# Reading a minibinder's interface with an ACT domain protein

The target is an ACT domain-containing protein. Its binding site pairs a helical surface with a neighboring strand, and the binder is an 83-residue miniprotein.

Target sequence: MPGGGANEERGARGGRRALGEGAECRVTLVAESFVRPHLLADLTEAMALEGAEIVSATVEPPDRQQVRHTYTVQLPDAAQLPALMRAMRDVAGVYDVTRAQRQASGA

Starting binder: MEIPSLELAKKFKSLDDIIERIKKEAGLEKFRTRKATFNIYPDDGNYYLLLRFEKDPDTPGPSVFVLYNLTTDTIVEVKYSPQ

Here is the predicted structure of the unmutated complex.
């Protein structure tokens, strides 16, 4: 529409914060867990079901009965972050999920 | 509409088998994979897994990078990064 044609695209993306970064929630999460089979797969599934897209993942070698996974993920809506972290904590073996600070990783 | 991360999760259920197959196909059976550092990224409609394989920590030498296409389940490249 001449009076608002350009805004229709923005309106169509308004639910994603068309105000700039509908995918602005790029977050790095550290999951700490006891060693168990298929941990990476189960965490990845949990994150995917919450709508997160994995941008990168780093899996450190196990040390004593524990492992640390670091995930950088993209969420379409930052409001989903608490549910995402809870879903990760609900994966068997996972005892801690923390958000890495927005230092260099937040750039 | 399919969610690519769910497809990745399905692939990761077989990740140990994928890594062992990669080791066999790339001739890396003698590498002790003490660190499984990997990056997952989309490119050209595919998802790629970049794996770094290293020898023992006290054996300096090249890292072996394997680029694996998770979408096609194929090894794309094996590269050595000399030190």
């Amino acid at each position: 529409m001449p009076g608002g044609g350009a805004n229709e695209e923005r309106g169509a993306r308004g639910g994603r914060r068309a105000l700039g970064e509908g995918a602005e929630c790029r977050v790095t999460l550290v999951a700490e867990s006891f060693v168990r089979p298929h941990l990476l797969a189960d965490l990845t599934e949990a994150m995917a079901l919450e709508g997160a897209e994995i941008v990168s993942a780093t899996v450190e070698p196990p040390d004593r009965q524990q492992v640390r996974h670091t995930y950088t993920v993209q969420l379409p809506d930052a409001a989903q972050l608490p549910a995402l972290m809870r879903a990760m904590r609900d994966v068997a073996g996972v005892y801690d999920v923390t958000r890495a600070q927005r230092q260099a990783s937040g750039a | 509409m399919e969610i690519p991360s769910l497809e990745l999760a399905k692939k990761f259920k077989s990740l140990d088998d994928i890594i062992e197959r990669i080791k066999k196909e790339a001739g890396l059976e003698k590498f002790r994979t003490r660190k499984a550092t990997f990056n997952i990224y989309p490119d050209d409609g595919n998802y790629y897994l970049l794996l770094r394989f290293e020898k023992d920590p006290d054996t300096p030498g090249p890292s072996v990078f394997v680029l694996y296409n998770l979408t096609t389940d194929t090894i794309v490249e094996v590269k050595y990064s000399p030190q």

The binder's first helix lies against target residues Leu40, Ala41, Thr44, Glu45 and Ala48, while its first strand meets target Ala57 and Val59. All structures are computed, and each substitution's effect is judged from a model's confidence in the interface, not from measurement.

Each mutant is compared with the parent sequence, the best design up to that point. Substituted residues belong to the binder, and the residues they contact belong to the target.

## The first helix and the loop before the strand

Helix residue Ser5 rests against Ala48, and loop residue Arg34 grazes Pro61. What happens with threonine in place of Ser5 and aspartate in place of Arg34?

Prediction: The mutant far outperforms the starting design in silico and becomes the parent sequence. Thr5 contacts Thr44, Ala48 and Ile54 and hydrogen-bonds to the backbone of Ala52, while Asp34 only brushes Pro61 and Pro62. Threonine's extra methyl may improve the fit, but neither substitution is tested alone.

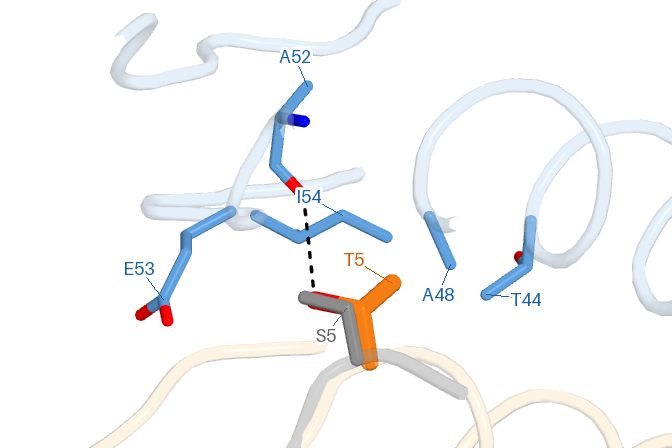
Threonine in place of Ser5 near target Ala48, Ala52 and Ile54, with the old side chain gray, the new orange and the target blue. In every panel, a dashed line is a polar contact in that particular model; a bond that most other predictions lack is treated as absent in the text.

Helix residue Ala9 sits against Thr44 and Glu45, and Asp34 skims Pro61 and Pro62. How does a mutant fare with isoleucine in place of Ala9 and serine in place of Asp34?

Prediction: It is a much poorer predicted binder. Both positions keep their contacts, but binder Thr5 loses Ala52 and Ile54, and binder Leu6 loses Ala48. Isoleucine's bulk may displace the helix, though serine could also contribute.

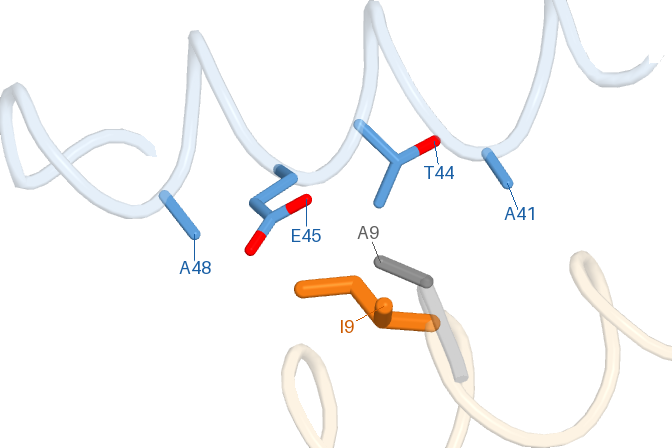
Isoleucine in place of Ala9, beside target Thr44 and Glu45.

## The first strand

Thr37 lightly touches Thr58, Val59 and Pro61. What is the effect of serine in place of Thr37?

Prediction: The substitution is expected to reduce affinity, even though Ser37 settles against Pro61 and binder Phe38 gains target Leu40. Threonine's branched side chain favors strands, which may matter more than these contacts.

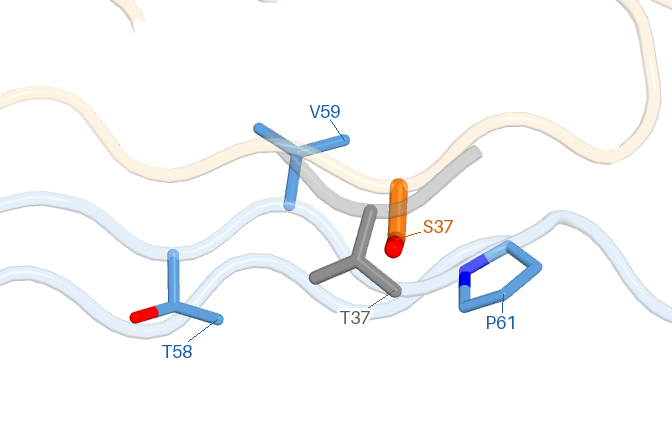
Serine in place of Thr37, near target Thr58, Val59 and Pro61.

Phe38 and Ile40 lie against Val59 and Ala57 respectively, each also pairing with its partner through a backbone hydrogen bond. What follows from glutamate in place of Phe38 and phenylalanine in place of Ile40?

Prediction: The mutant is far less likely to bind, by the model, which cannot place it confidently. A charge beside nonpolar Val59, a ring crowding Ala57, or both may disrupt the pairing.

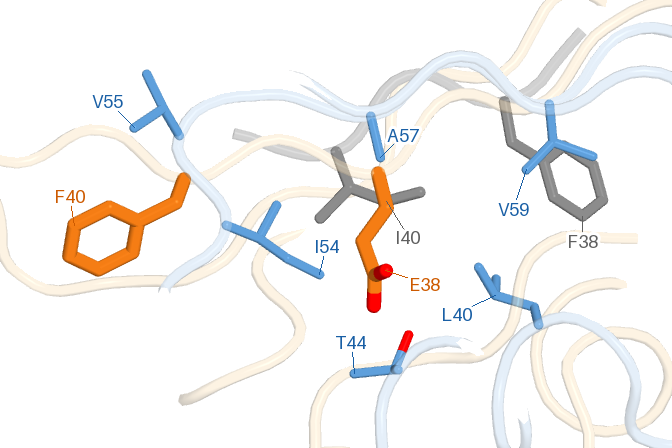
Glutamate in place of Phe38 and phenylalanine in place of Ile40, overlaid on the parent's pose near target Ala57 and Val59.

## Around the helix and in the binder's body

Helix residue Lys13 forms a salt bridge with Glu45 in the starting design, but in the parent sequence it only skims His38, Ala41 and Asp42. What does tyrosine in place of Lys13 do?

Prediction: It is expected to enhance affinity, and this mutant becomes the parent sequence. Tyr13 lies against His38 and Ala41 and hydrogen-bonds to Asp42. A flat ring tipped with a hydroxyl seems well suited to this partly polar patch.

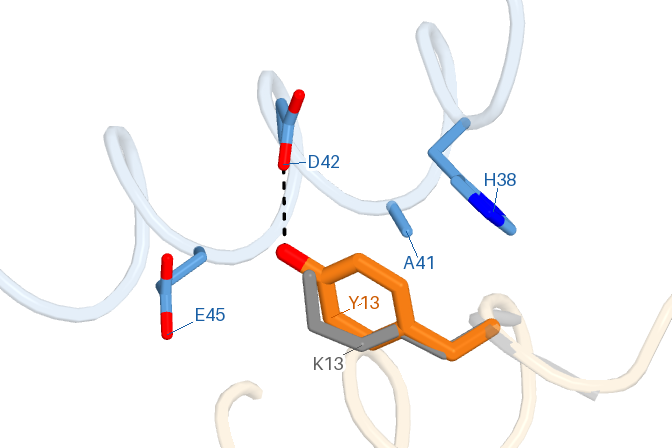
Tyrosine in place of Lys13, with target His38, Ala41 and Asp42.

Leu50, in the second strand, makes no consistent contact with the target. How does alanine in place of Leu50 compare?

Prediction: The mutant underperforms in silico. Ala50 makes no lasting contact either, so the cause may be weaker packing within the binder.

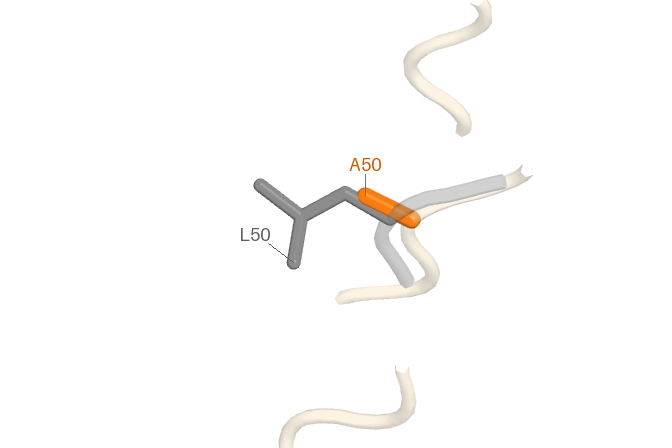
Alanine in place of Leu50, with no target residue close enough to draw.

Ile3, in the opening loop, has no regular partner on the target. What comes of glutamate in place of Ile3?

Prediction: The substitution is predicted to be harmless but no improvement, so it is not kept. Glu3 also stays free of the target, which probably lets it accommodate the charge.

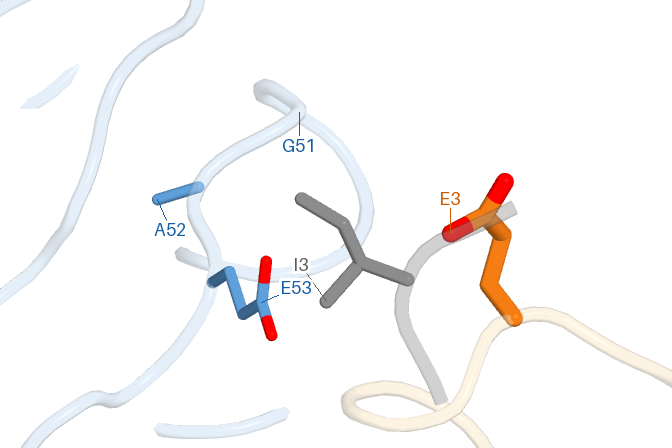
Glutamate in place of Ile3, near target Gly51, Ala52 and Glu53.

## The loop and the helix face

Loop residue Lys35 just reaches Pro61. What happens with isoleucine in place of Lys35?

Prediction: The mutant is a poorer predicted binder. Ile35 has the same faint contact, so the interface offers no clear explanation. A branched, nonpolar residue may suit this loop less well.

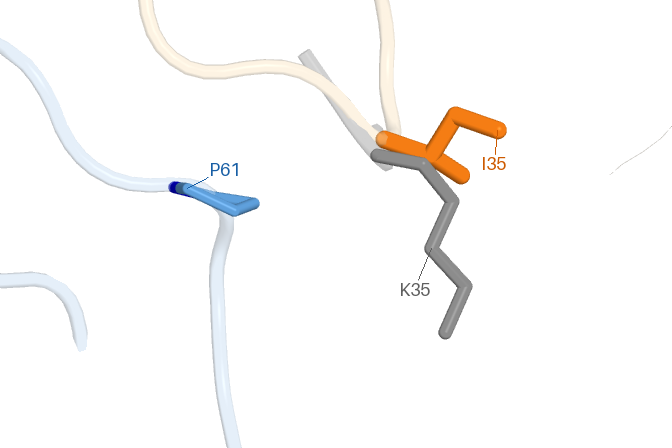
Isoleucine in place of Lys35, beside target Pro61.

Helix residue Leu8 leans on Thr44. What is the result of phenylalanine in place of Leu8?

Prediction: It is predicted to be very harmful. Phe8 has no stable target contact, and the binder loses the links from Thr5 to Ala52, Ala9 to Thr44 and Ile40 to Ala57. New contacts appear with target Glu45, Leu40 and Ser56, suggesting that the ring shifts the whole binder.

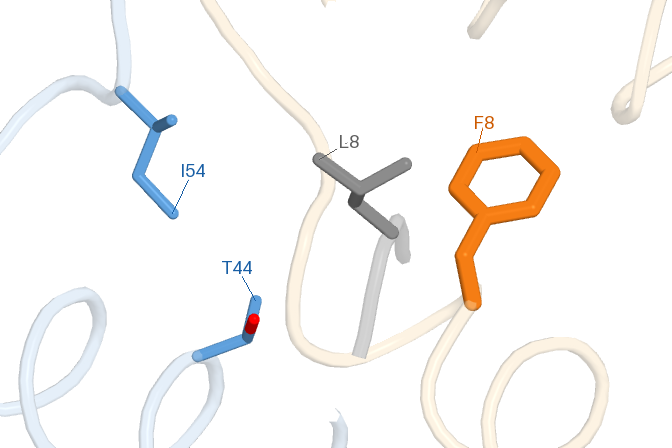
Phenylalanine in place of Leu8, near target Thr44 and Ile54.

Ala9 contacts Thr44 and Glu45 from within the helix. How does proline in place of Ala9 fare?

Prediction: The mutant is less likely to bind, by the model. Pro9 keeps both partners, but binder Thr5 loses Ala52 and Ile54, and binder Leu6 loses Ala48. The isoleucine mutant shows the same losses, so this spot may have little room beyond alanine. Proline also tends to distort helices.

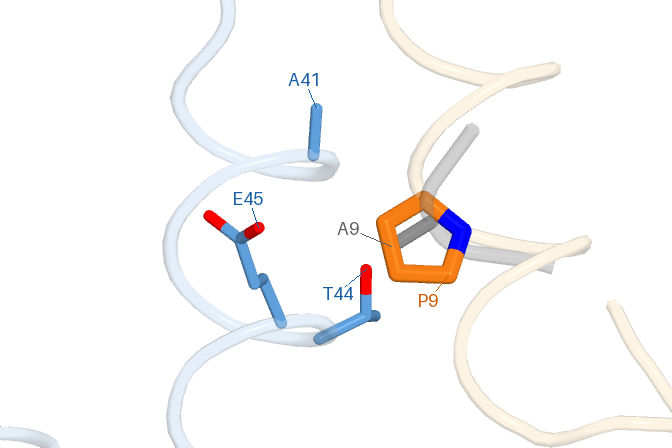
Proline in place of Ala9, beside target Ala41, Thr44 and Glu45.

Loop residue Ala36 brushes Val59, Glu60 and Pro61. What does aspartate in place of Ala36 do?

Prediction: A large reduction in affinity is expected. Asp36 still grazes Val59 and Pro61 but no longer Glu60, and binder Phe38 gains target Leu40. These small shifts explain little, though aspartate may fit poorly here or be repelled by Glu60.

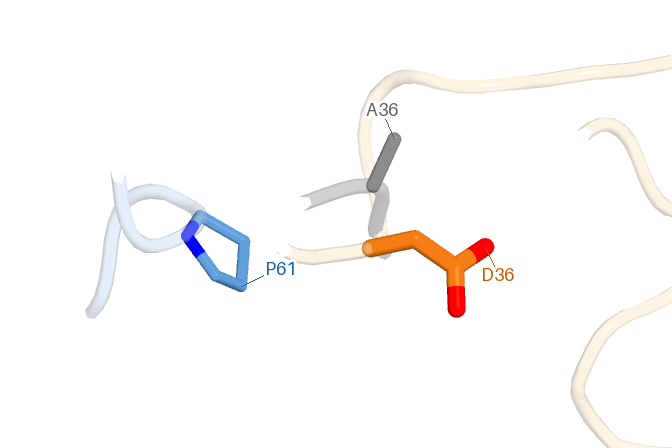
Aspartate in place of Ala36, near target Pro61.

Lys35 makes only glancing contact with Pro61. What about arginine in place of Lys35?

Prediction: The mutant performs about the same in silico, and lysine stays. Arg35 keeps that light contact. Taken with the isoleucine result, this suggests a preference for long, positively charged side chains.

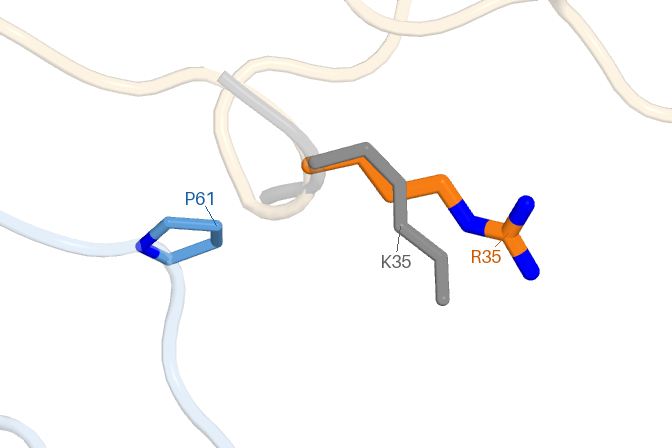
Arginine in place of Lys35, beside target Pro61.

## Helix and strand side by side

Tyr13 contacts His38 and Ala41 and hydrogen-bonds to Asp42, while Thr37 skims Thr58, Val59 and Pro61. What follows from asparagine in place of Tyr13 and leucine in place of Thr37?

Prediction: The mutant underperforms badly in silico. Asn13 scarcely reaches His38 and Ala41 and lacks the Asp42 bond. Leu37 rests against Thr58 and Pro61, and binder Asn39 gains a hydrogen bond to the backbone of Ala57. Losing tyrosine plausibly hurts, but leucine may share the blame.

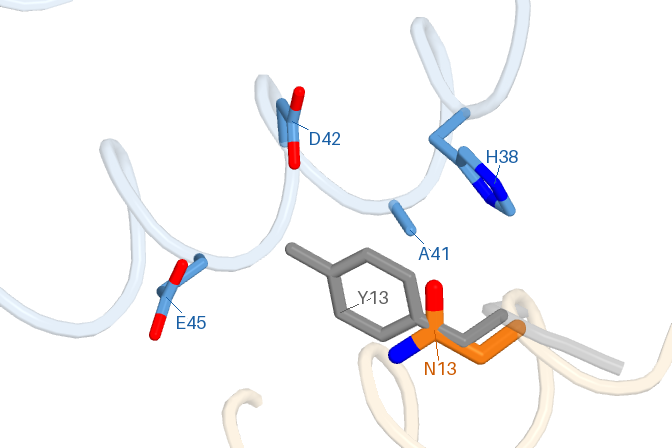
Asparagine in place of Tyr13, near target His38, Ala41 and Asp42.

Leu8 meets Thr44, and Ile40 meets Ala57 through packing and a backbone hydrogen bond. What happens with tyrosine in place of Leu8 and serine in place of Ile40?

Prediction: The pair is predicted to be very harmful, leaving no reliable bound arrangement. Tyrosine may crowd the helix as phenylalanine seems to, while serine removes nonpolar bulk from the strand. Their effects cannot be separated.

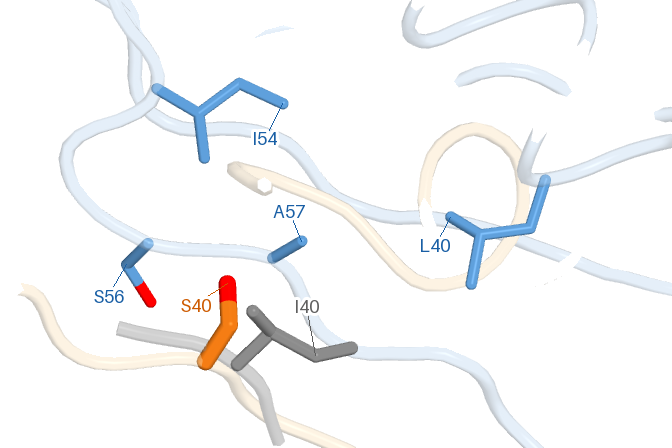
Serine in place of Ile40, overlaid on the parent's pose near target Leu40, Ile54 and Ala57.

Leu8 lies against Thr44, and Tyr13 engages His38, Ala41 and Asp42. How does a mutant fare with histidine in place of Leu8 and asparagine in place of Tyr13?

Prediction: It is a far poorer predicted binder, and its position on the target is uncertain. Every mutant with a ring at position 8 or asparagine at 13 fares badly, so either could be responsible.

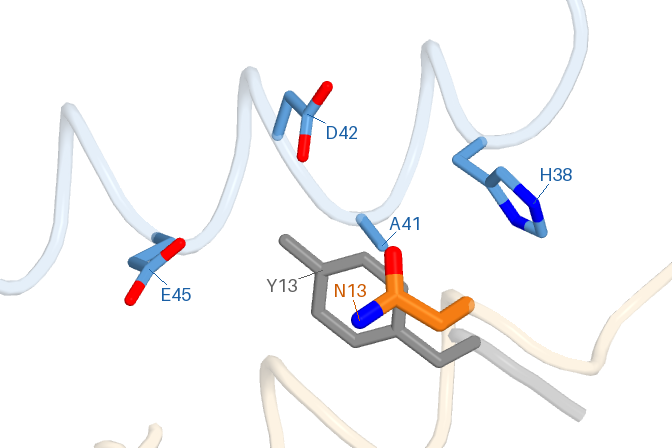
Asparagine in place of Tyr13, shown with target His38, Ala41 and Asp42.

Ala36 grazes Val59, Glu60 and Pro61, while Phe38 contacts Val59 and pairs with its backbone. What comes of glutamine in place of Ala36 and tryptophan in place of Phe38?

Prediction: Binding becomes much less likely, by the model, and no convincing complex emerges. Both side chains are larger, and either may obstruct strand pairing.

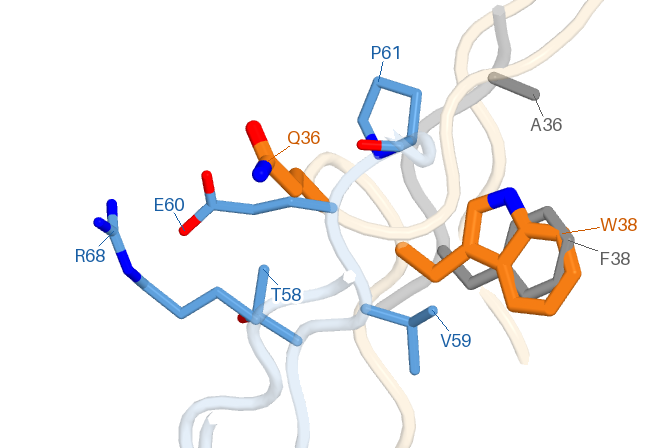
Glutamine in place of Ala36 and tryptophan in place of Phe38, overlaid on the parent's pose near target Val59, Glu60 and Pro61.

In the helix, Leu6 contacts Ala48, and Phe12 covers Leu40, Ala41 and Thr44. What is the effect of glutamine in place of Leu6 and isoleucine in place of Phe12?

Prediction: Together they are expected to reduce affinity. Gln6 only brushes Ala48, while Ile12 keeps all three partners. Binder Ile40 loses its packing against Ala57, though new contacts form with target Leu40, Ile54 and Ser56. Reduced nonpolar coverage at either position may be the cause.

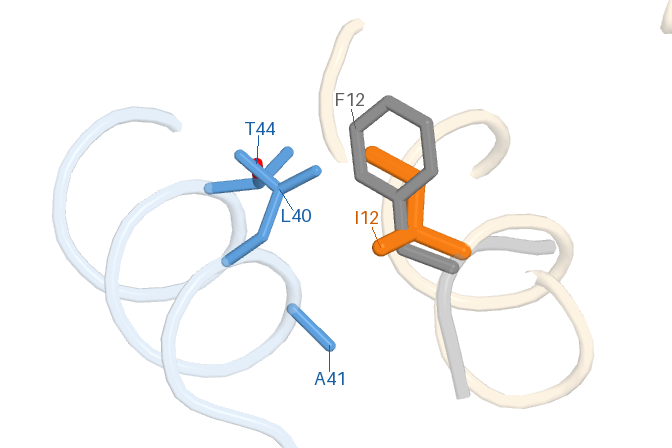
Isoleucine in place of Phe12, beside target Leu40, Ala41 and Thr44.

## Along the strand edge

Phe38 meets Val59 with both its ring and its backbone. What does tyrosine in place of Phe38 do?

Prediction: It is predicted to be harmless, with no clear gain, so phenylalanine stays. Tyr38 preserves both interactions, and its hydroxyl apparently adds little.

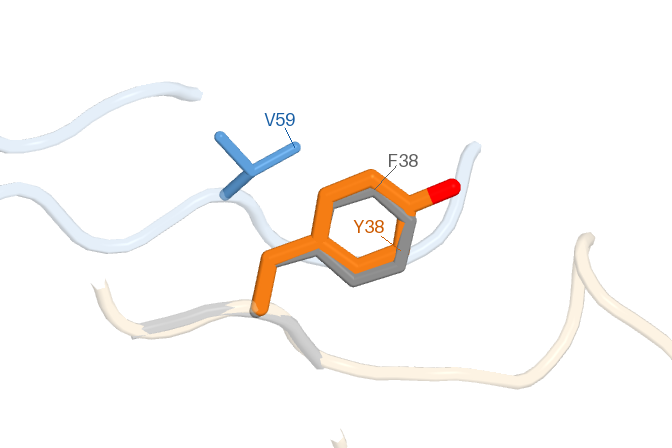
Tyrosine in place of Phe38, beside target Val59.

Asn39 hydrogen-bonds to Thr58. How does alanine in place of Asn39 compare?

Prediction: The mutant underperforms in silico. Ala39 only skims Ala57 and Thr58, and the missing hydrogen bond is the likely reason.

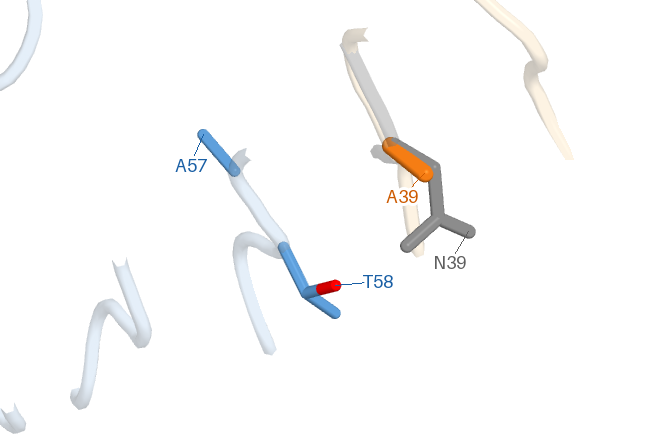
Alanine in place of Asn39, near target Ala57 and Thr58.

## What the target wants from a binder

The best design carries threonine in place of Ser5, tyrosine in place of Lys13 and aspartate in place of Arg34. It far outperforms the starting design in silico, and its modelled interface is confident.

Final binder: MEIPTLELAKKFYSLDDIIERIKKEAGLEKFRTDKATFNIYPDDGNYYLLLRFEKDPDTPGPSVFVLYNLTTDTIVEVKYSPQ

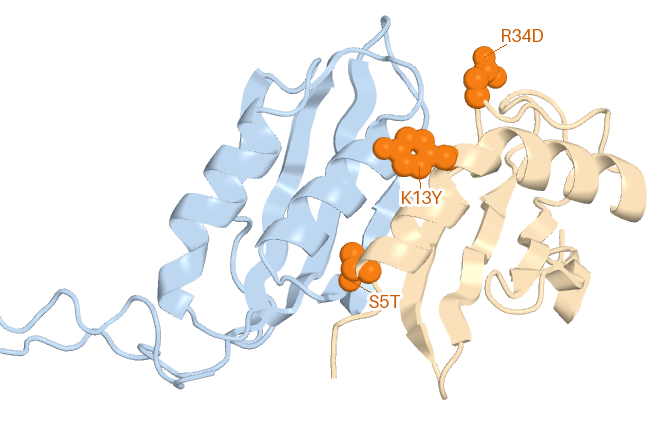
The final complex, with the target pale blue, the binder pale orange and the side chains that differ from the start as orange spheres.

On the binder's helix, the predictions favor leucine at 8 and a small alanine at 9 against target Thr44, and tyrosine at 13 reaching target His38, Ala41 and Asp42. Thr5 links to target Ala48, Ala52 and Ile54, though its benefit is seen only together with Asp34. Nonpolar Leu6 and Phe12, tested only as a pair, complete this face.

On the binder's strand, they favor backbone pairing with target Ala57 and Val59, supported by phenylalanine or tyrosine at 38 and isoleucine at 40. Asparagine at 39 supplies a hydrogen bond to target Thr58, and binder Pro42 rests against target Val55. Away from the main contacts, the model prefers lysine or arginine at 35, alanine at 36, threonine at 37 and leucine at 50.

The predictions argue against rings at binder position 8, proline or added bulk at 9, isoleucine at 35, aspartate at 36, and trimming Asn39 or Leu50 to alanine. Extra contacts alone are a poor guide, since several mutants gain them and are still poorer predicted binders.